Target: Chromosome replication initiation inhibitor protein

Target sequence: MFLEPKSINGFLAIIDNGNFDKAAKILNITTSALSIRVSSLEKTMGEKLLIRTRPFSLTKAGEIFYEYALEFKKMESSLKQKLNELAE

Starting minibinder: SNLSPEEEARIRGLEPEMERYFNELLNSGLVKIKNEILQRMMGGLLFDEIDEMVRNGKTPEEAAEILKRALA

Predicted complex (target, then binder):
């Protein structure tokens, strides 16, 4: 039931950078590894999120998921800040 | 179980004690998210944080307590 943060962040990086190759470079992983993260995310969701054309497009489910992923980034940032504060 | 096969594989890779602490965090009311997708995202985040802390030498109990404090 859980969604992996690295797969969520991979999906966001693709959208933020406009293509897979740029996103993979930013994340310091191969394009193949990034593709696997997105496929794993889609399999866990049971929905296709991207249409892998050039340029790529979002499915309707992908558009909805993107809005939740933005909210997730806020929660992730808040938790990490809190953890830093607790670490002395 | 309501978990995907991949989620189940990750949870089953945890020692039983860590799985119990993890489920307590999700069900504690400290994670007050109504949306199912966001809950699944937060669950993944909490799992990764516990795993990282344990890899860095924390016990599962110590990791869970740190996360409880961070979520309070």
């Amino acid at each position: 039931m859980f969604l992996e943060p690295k797969s969520i962040n991979g999906f966001l990086a693709i959208i933020d950078n406009g293509n897979f190759d740029k996103a993979a470079k930013i994340l310091n992983i191969t394009t193949s590894a990034l593709s696997i993260r997105v496929s794993s995310l889609e399999k866990t969701m049971g929905e296709k999120l991207l249409i892998r054309t050039r340029p790529f497009s979002l499915t309707k489910a992908g558009e909805i998921f993107y809005e939740y992923a933005l909210e997730f980034k806020k929660m992730e940032s808040s938790l990490k800040q809190k953890l830093n504060e607790l670490a002395e | 179980s309501n978990l995907s096969p991949e989620e189940e594989a990750r949870i089953r890779g945890l020692e039983p004690e860590m799985e119990r602490y993890f489920n307590e965090l999700l069900n504690s009311g400290l994670v007050k998210i109504k949306n199912e997708i966001l809950q699944r995202m937060m669950g993944g985040l909490l799992f990764d944080e516990i795993d990282e802390m344990v890899r860095n030498g924390k016990t599962p109990e110590e990791a869970a307590e740190i996360l409880k404090r961070a979520l309070a």

Nothing here has been measured: the structures and the effects on binding are all computed predictions.

Step 1 applies p.Glu7Asp/p.Met41Glu/p.Leu45Tyr to the starting design, the initial incumbent. Binder Glu7, in helix 1, hydrogen-bonds to the backbone of target Met1 and Phe2. In helix 2, Met41 sits among target Leu3, Ile8, Phe65, Tyr68, Ala69 and Phe72, while Leu45 meets target Pro5, Phe72, Glu76 and Leu79. The takeaway is that predicted binding deteriorates sharply, so the incumbent stays. The pose shifts: Asp7 has no lasting contact, Glu41 hydrogen-bonds to target Ser7, and Tyr45 leaves target Pro5 and Phe72. A charge in the hydrophobic pocket is a likely cost, though the mutations are not tested separately.

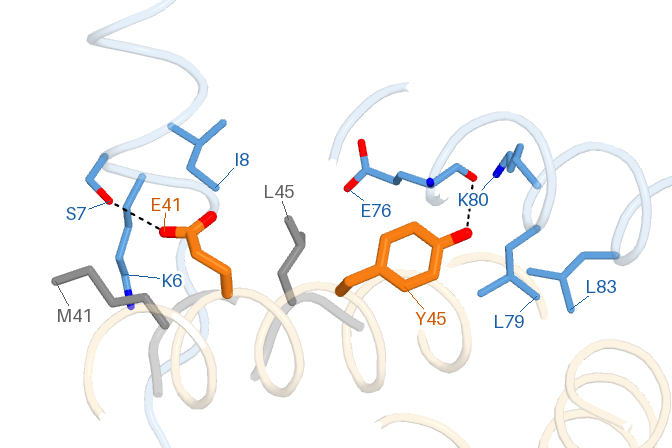
p.Met41Glu/p.Leu45Tyr near target Ser7, Ile8, Glu76 and Leu79, with the old binder laid onto the new pose (old side chains gray, new ones orange, target residues blue). Dashes in these pictures mark polar contacts in a single prediction; the description keeps to bonds found in a majority of the models.

Step 2 is p.Ala70Leu, in helix 3, where the alanine rests against target Lys82 and Leu83. The computed binding call is about unchanged relative to the incumbent, which is retained. Leu70 additionally reaches target Leu79 and Leu86, but binder Arg69 loses target Leu86 and binder Met41 loses target Leu3. The gains and losses may cancel.

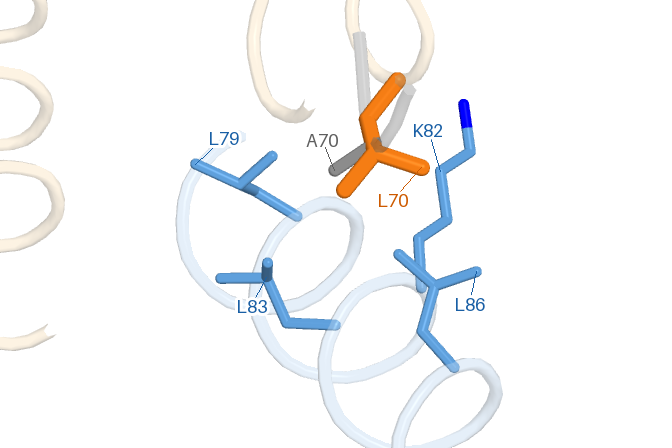
p.Ala70Leu with target Leu79, Lys82, Leu83 and Leu86.

Step 3, p.Arg10Thr, replaces a helix 1 arginine that forms a salt bridge with target Glu4. The mutation is predicted to render the binder neither appreciably more nor less potent, and it is not kept. Thr10 makes no persistent contact, suggesting that the salt bridge contributes little, as is common when water competes for the charges.

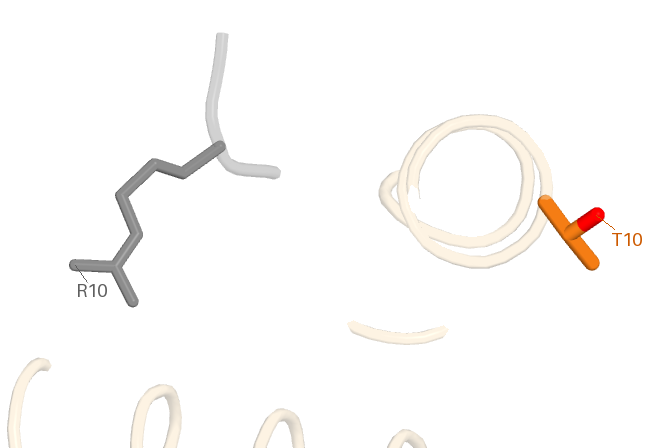
p.Arg10Thr, with the old binder laid onto the new pose and no target residue near enough to draw.

Step 4 makes p.Leu67Arg, at a helix 3 leucine lying against target Leu83. The change badly hurts predicted binding and is dropped. The variant cannot be placed reliably on the target, so its contacts are unknown. Arginine probably suits this nonpolar contact poorly, and it might also disturb the binder's own helix packing.

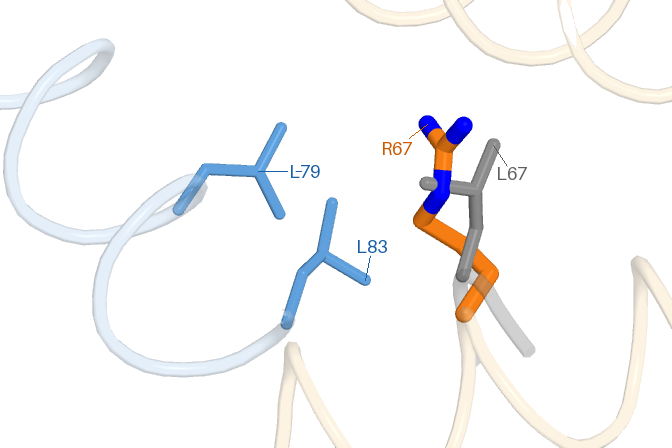
p.Leu67Arg with target Leu79 and Leu83.

Step 5 is p.Ile33Leu/p.Gly44Trp. Binder Ile33, in the loop before helix 2, touches target Met75, and Gly44, within that helix, just grazes target Phe2, Leu3 and Pro5. If this pair is engineered in, the target is expected to find the binder a far looser partner, so the incumbent stands. Leu33 moves to target Ala61, while Trp44 spreads over target Phe2 through Pro5 and Ile8 and hydrogen-bonds to the Leu3 backbone. Despite these contacts, tryptophan may crowd a place where glycine lets the helix sit close, or the altered loop contact may be responsible.

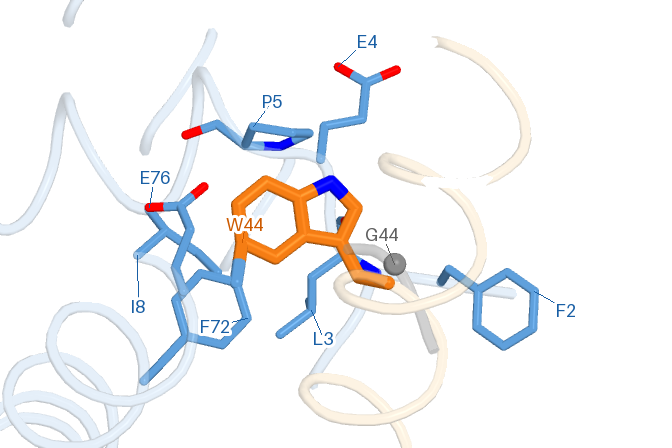
p.Gly44Trp with target Phe2, Leu3, Glu4, Pro5 and Ile8.

Step 6 tries p.Asn35Ala/p.Leu45Phe. The binder's loop residue Asn35 hydrogen-bonds to target Tyr68, and Leu45 lies among target Pro5, Phe72, Glu76 and Leu79. Here the takeaway is that modelled binding deteriorates, and neither mutation is kept. Ala35 still touches target Tyr68 but lacks the hydrogen bond. Phe45 trades target Pro5 for Lys80, whose salt bridge to binder Glu49 disappears. Either lost polar interaction could contribute.

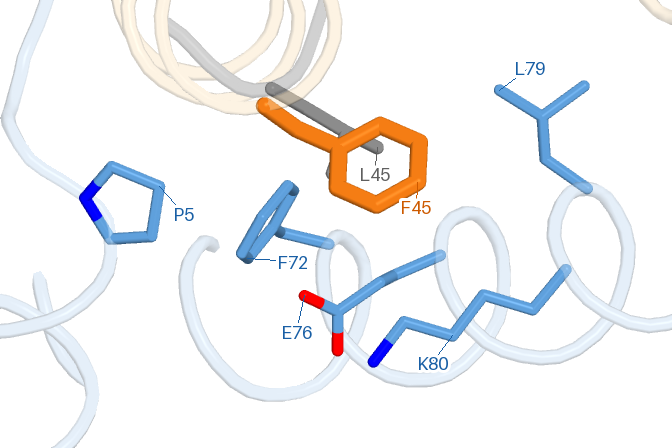
p.Leu45Phe with target Pro5, Phe72, Glu76, Leu79 and Lys80.

Step 7 combines p.Phe22Asp/p.Glu36Ser/p.Met41Gln. Binder Phe22, in helix 1, contacts target Phe2; Glu36, in helix 2, has no regular target partner; and Met41 fills the pocket around target Ile8 and Phe72. The computed call is binding greatly weakened relative to the incumbent, which remains. No dependable pose emerges. Making two hydrophobic contact residues polar is a plausible cause, but their shares cannot be separated.

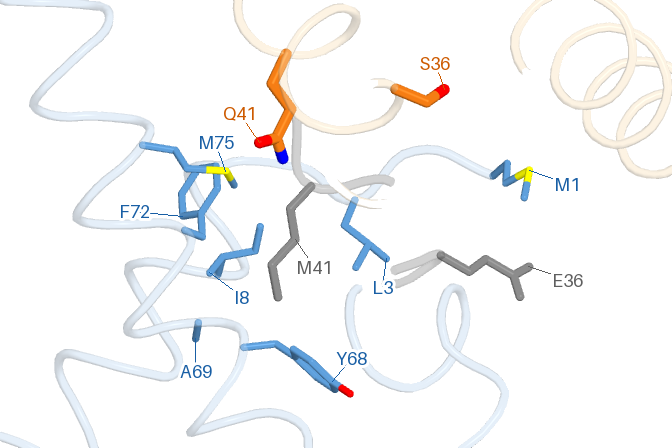
p.Glu36Ser/p.Met41Gln laid onto the earlier design's pose, near target Leu3, Ile8, Tyr68 and Phe72.

Step 8, p.Met53Leu, alters a helix 2 methionine that touches target Leu83. In the prediction it renders the binder about as potent as before, and the incumbent keeps its place. The shorter Leu53 does not consistently reach the target, so this contact appears dispensable.

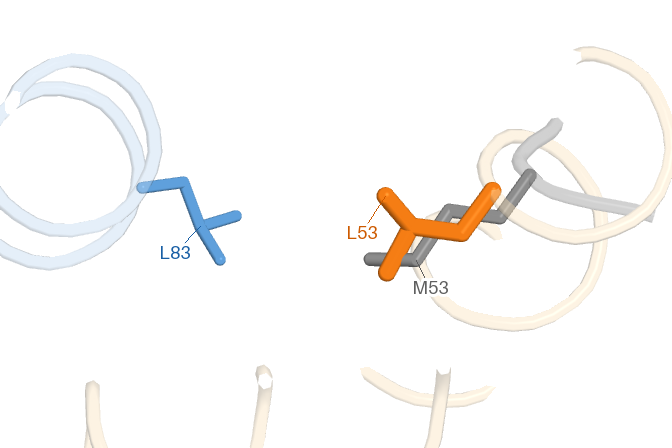
p.Met53Leu with target Leu83.

Step 9 is p.Glu7Leu, at the helix 1 glutamate that lies against target Met1 and Phe2 and hydrogen-bonds to their backbone. The change helps predicted binding, and the variant becomes the incumbent. Leu7 touches only target Phe2; elsewhere, binder Met42 gains target Phe72 and binder Glu49 loses target Leu83. The hydrogen bonds seem unnecessary, and the benefit may come from nonpolar contact with target Phe2 or from the adjustment along helix 2.

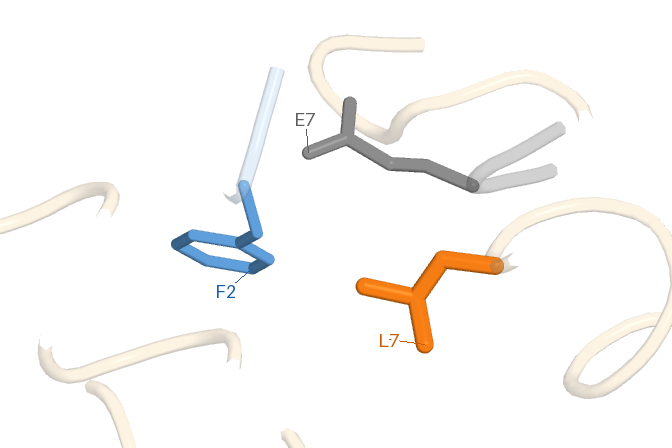
p.Glu7Leu beside target Phe2, with the old binder laid onto the new pose.

Step 10 introduces p.Leu7Phe/p.Met42Lys. Binder Leu7 contacts target Phe2, and Met42, in helix 2, lies on target Phe72 and Met75. With both mutations built in, the target is predicted to find the binder a much looser partner, and they are discarded. The pose is too uncertain to assign contacts. A lysine charge facing nonpolar side chains is a likely problem, although the larger ring at position 7 cannot be ruled out.

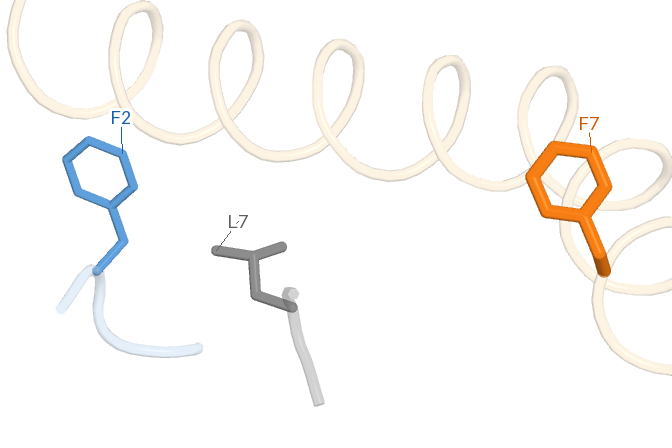
p.Leu7Phe beside target Phe2, with the variant laid onto the earlier design's pose.

Step 11 is p.Phe22Ile/p.Asn35Asp. In the incumbent, Phe22 only brushes target Phe2, while Asn35 rests on and hydrogen-bonds to target Tyr68. The takeaway for this pair is that predicted binding improves, and both are carried forward. Ile22 settles against target Phe2, which binder Leu3 and Leu7 leave, and Asp35 preserves the hydrogen bond. Binder Leu45 gains target Pro5 and Met75, and binder Leu46 gains target Leu79. A smaller branched residue may fit target Phe2 better, and a carboxylate may accept the tyrosine's hydrogen bond more strongly, but neither effect is isolated.

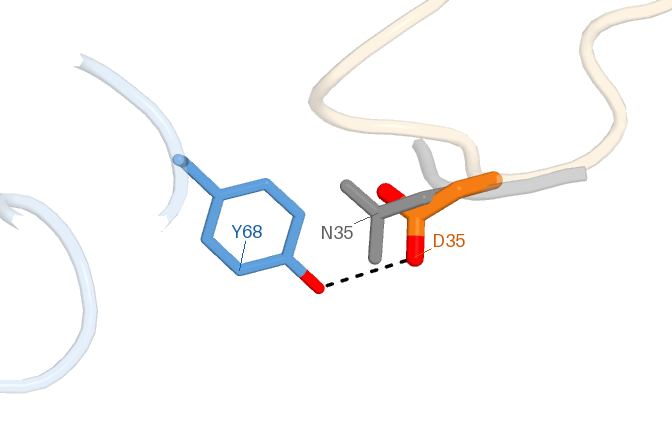
p.Asn35Asp with target Tyr68.

Step 12 applies p.Met41Ser/p.Asp48Glu/p.Ala70Asp. Binder Met41 contacts target Leu3, Ile8, Phe65, Tyr68 and Phe72; Asp48, in helix 2, touches target Pro5; and Ala70 meets target Lys82 and Leu83. The modelled binding call is severely weakened relative to the incumbent, so the set is rejected. Ser41 scarcely reaches the pocket walls, Glu48 stays on target Pro5, and Asp70 touches only target Leu86. An underfilled pocket probably matters, perhaps compounded by a charge beside the target's leucines.

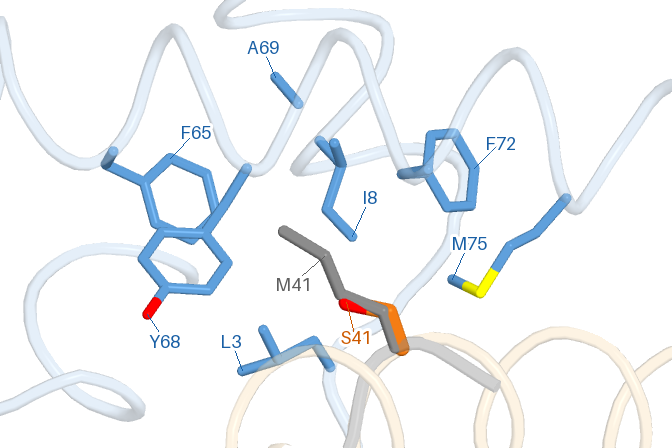
p.Met41Ser with target Leu3, Ile8, Phe65, Tyr68 and Phe72.

Step 13, p.Met41Tyr/p.Ala70Gln, replaces the same pocket methionine and the alanine next to target Lys82 and Leu83. The pair is predicted to render the binder far less potent and is not adopted. Tyr41 keeps target Ile8 and Phe72 but exchanges Leu3, Phe65 and Tyr68 for Pro5 and Met75. Gln70 touches target Leu83 and Leu86. The rigid ring seems unable to follow the pocket as flexible methionine does, though the polar glutamine may share the cost.

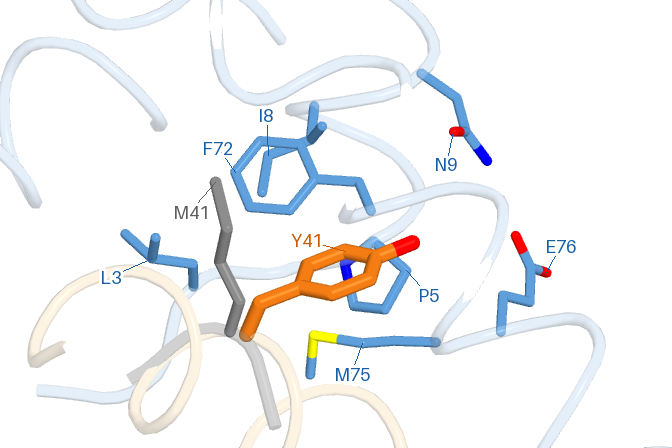
p.Met41Tyr with target Leu3, Pro5, Ile8, Phe72 and Met75.

Step 14 is p.Leu7Glu/p.Ile22Val/p.Glu36Pro. Of these binder residues, only Ile22 now has a consistent contact, with target Phe2. The change helps computed binding and gives a new incumbent, with position 7 back at its starting glutamate. Val22 stays on target Phe2, and neither Glu7 nor Pro36 engages the target, so the contacts do not explain the gain. Proline might stabilize the beginning of helix 2, and glutamate might suit position 7 once it is off the interface.

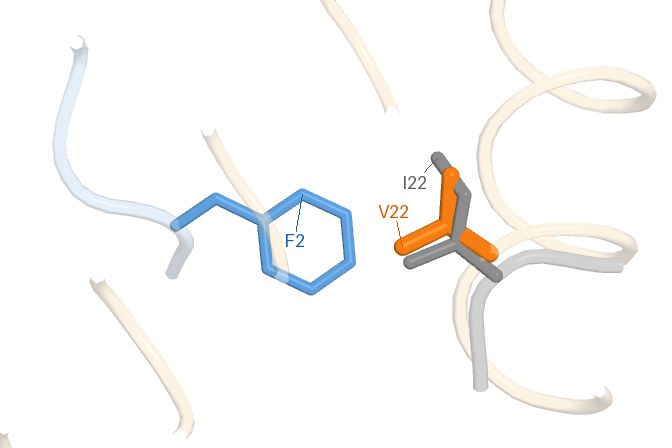
p.Ile22Val with target Phe2.

Step 15 tries p.Leu26Lys/p.Gly43Arg/p.Leu71Tyr, one mutation in each helix. Binder Leu26 leans on target Phe2, Gly43 skims the same residue, and Leu71 lightly touches target Leu79. If these are engineered in, the target is expected to find the binder a looser partner, so the incumbent holds. Lys26 disengages, Arg43 meets target Phe2, and Tyr71 meets target Leu79 and Lys82. Binder Val22 loses target Phe2, while binder Ile33 and Leu38 lose target Met75. The new contacts apparently do not repay the lost hydrophobic packing.

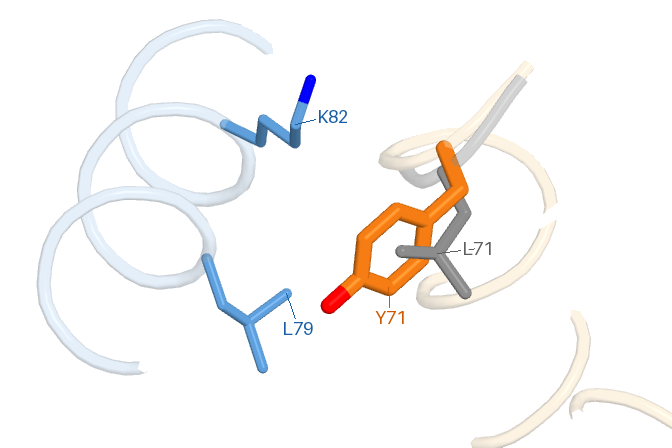
p.Leu71Tyr with target Leu79 and Lys82.

Step 16 is p.Val22Tyr/p.Gly43Val. Binder Val22 sits against target Phe2, which Gly43 only just reaches. The takeaway is that predicted binding deteriorates greatly, and the incumbent stays. Val43 now contacts target Phe2 and Tyr22 does not, while binder Leu38, Leu45 and Leu46 lose target Met75, Pro5 and Leu79, respectively. As in step 15, a side chain at position 43 may displace helix 2, although tyrosine may also be too bulky at position 22.

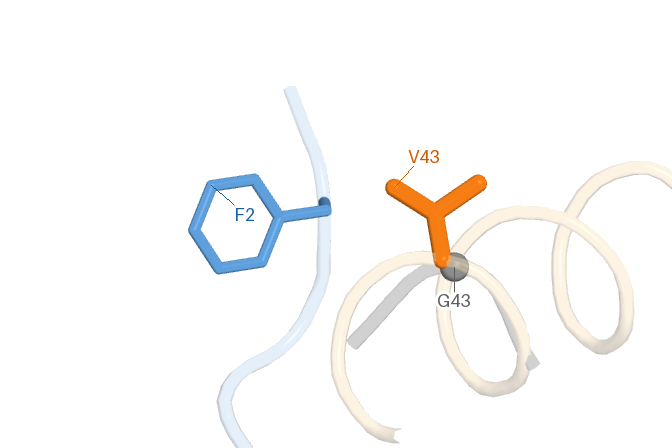
p.Gly43Val with target Phe2.

The best design overall is the incumbent from step 14. It differs from the start by p.Phe22Val/p.Asn35Asp/p.Glu36Pro, has a confidently modelled interface, and is predicted to bind far better.

Final minibinder: SNLSPEEEARIRGLEPEMERYVNELLNSGLVKIKDPILQRMMGGLLFDEIDEMVRNGKTPEEAAEILKRALA

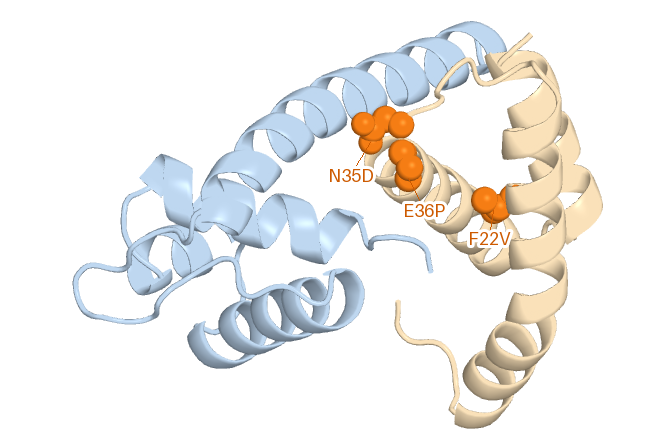
The whole final complex, with the target pale blue, the binder pale orange and the side chains of p.Phe22Val/p.Asn35Asp/p.Glu36Pro as orange spheres.

For this target, the predictions favor a largely aliphatic face on binder helix 2. Flexible Met41 fills the pocket of target Leu3, Ile8, Phe65, Tyr68 and Phe72, flanked by binder Ile37, Leu38, Met42, Leu45 and Leu46. On either side, binder Val22 and Leu26 cover target Phe2, and binder Leu67 and Ala70 cover target Leu83, with leucine also tolerated at position 70. The favored design keeps polar links from Asp35 to target Tyr68, from Arg40 to the backbone of target Met1 and Thr44, and from Glu49 to target Lys80. It also has proline at position 36, while the contacts of binder Arg10 and Met53 appear optional.

The predictions disfavor arginine at binder position 67. On evidence from combined mutations only, they also argue against polar or aromatic replacements for Met41, aromatic rings at 45, charges at 22, 26, 42 or 70, and added bulk at Gly43 or Gly44.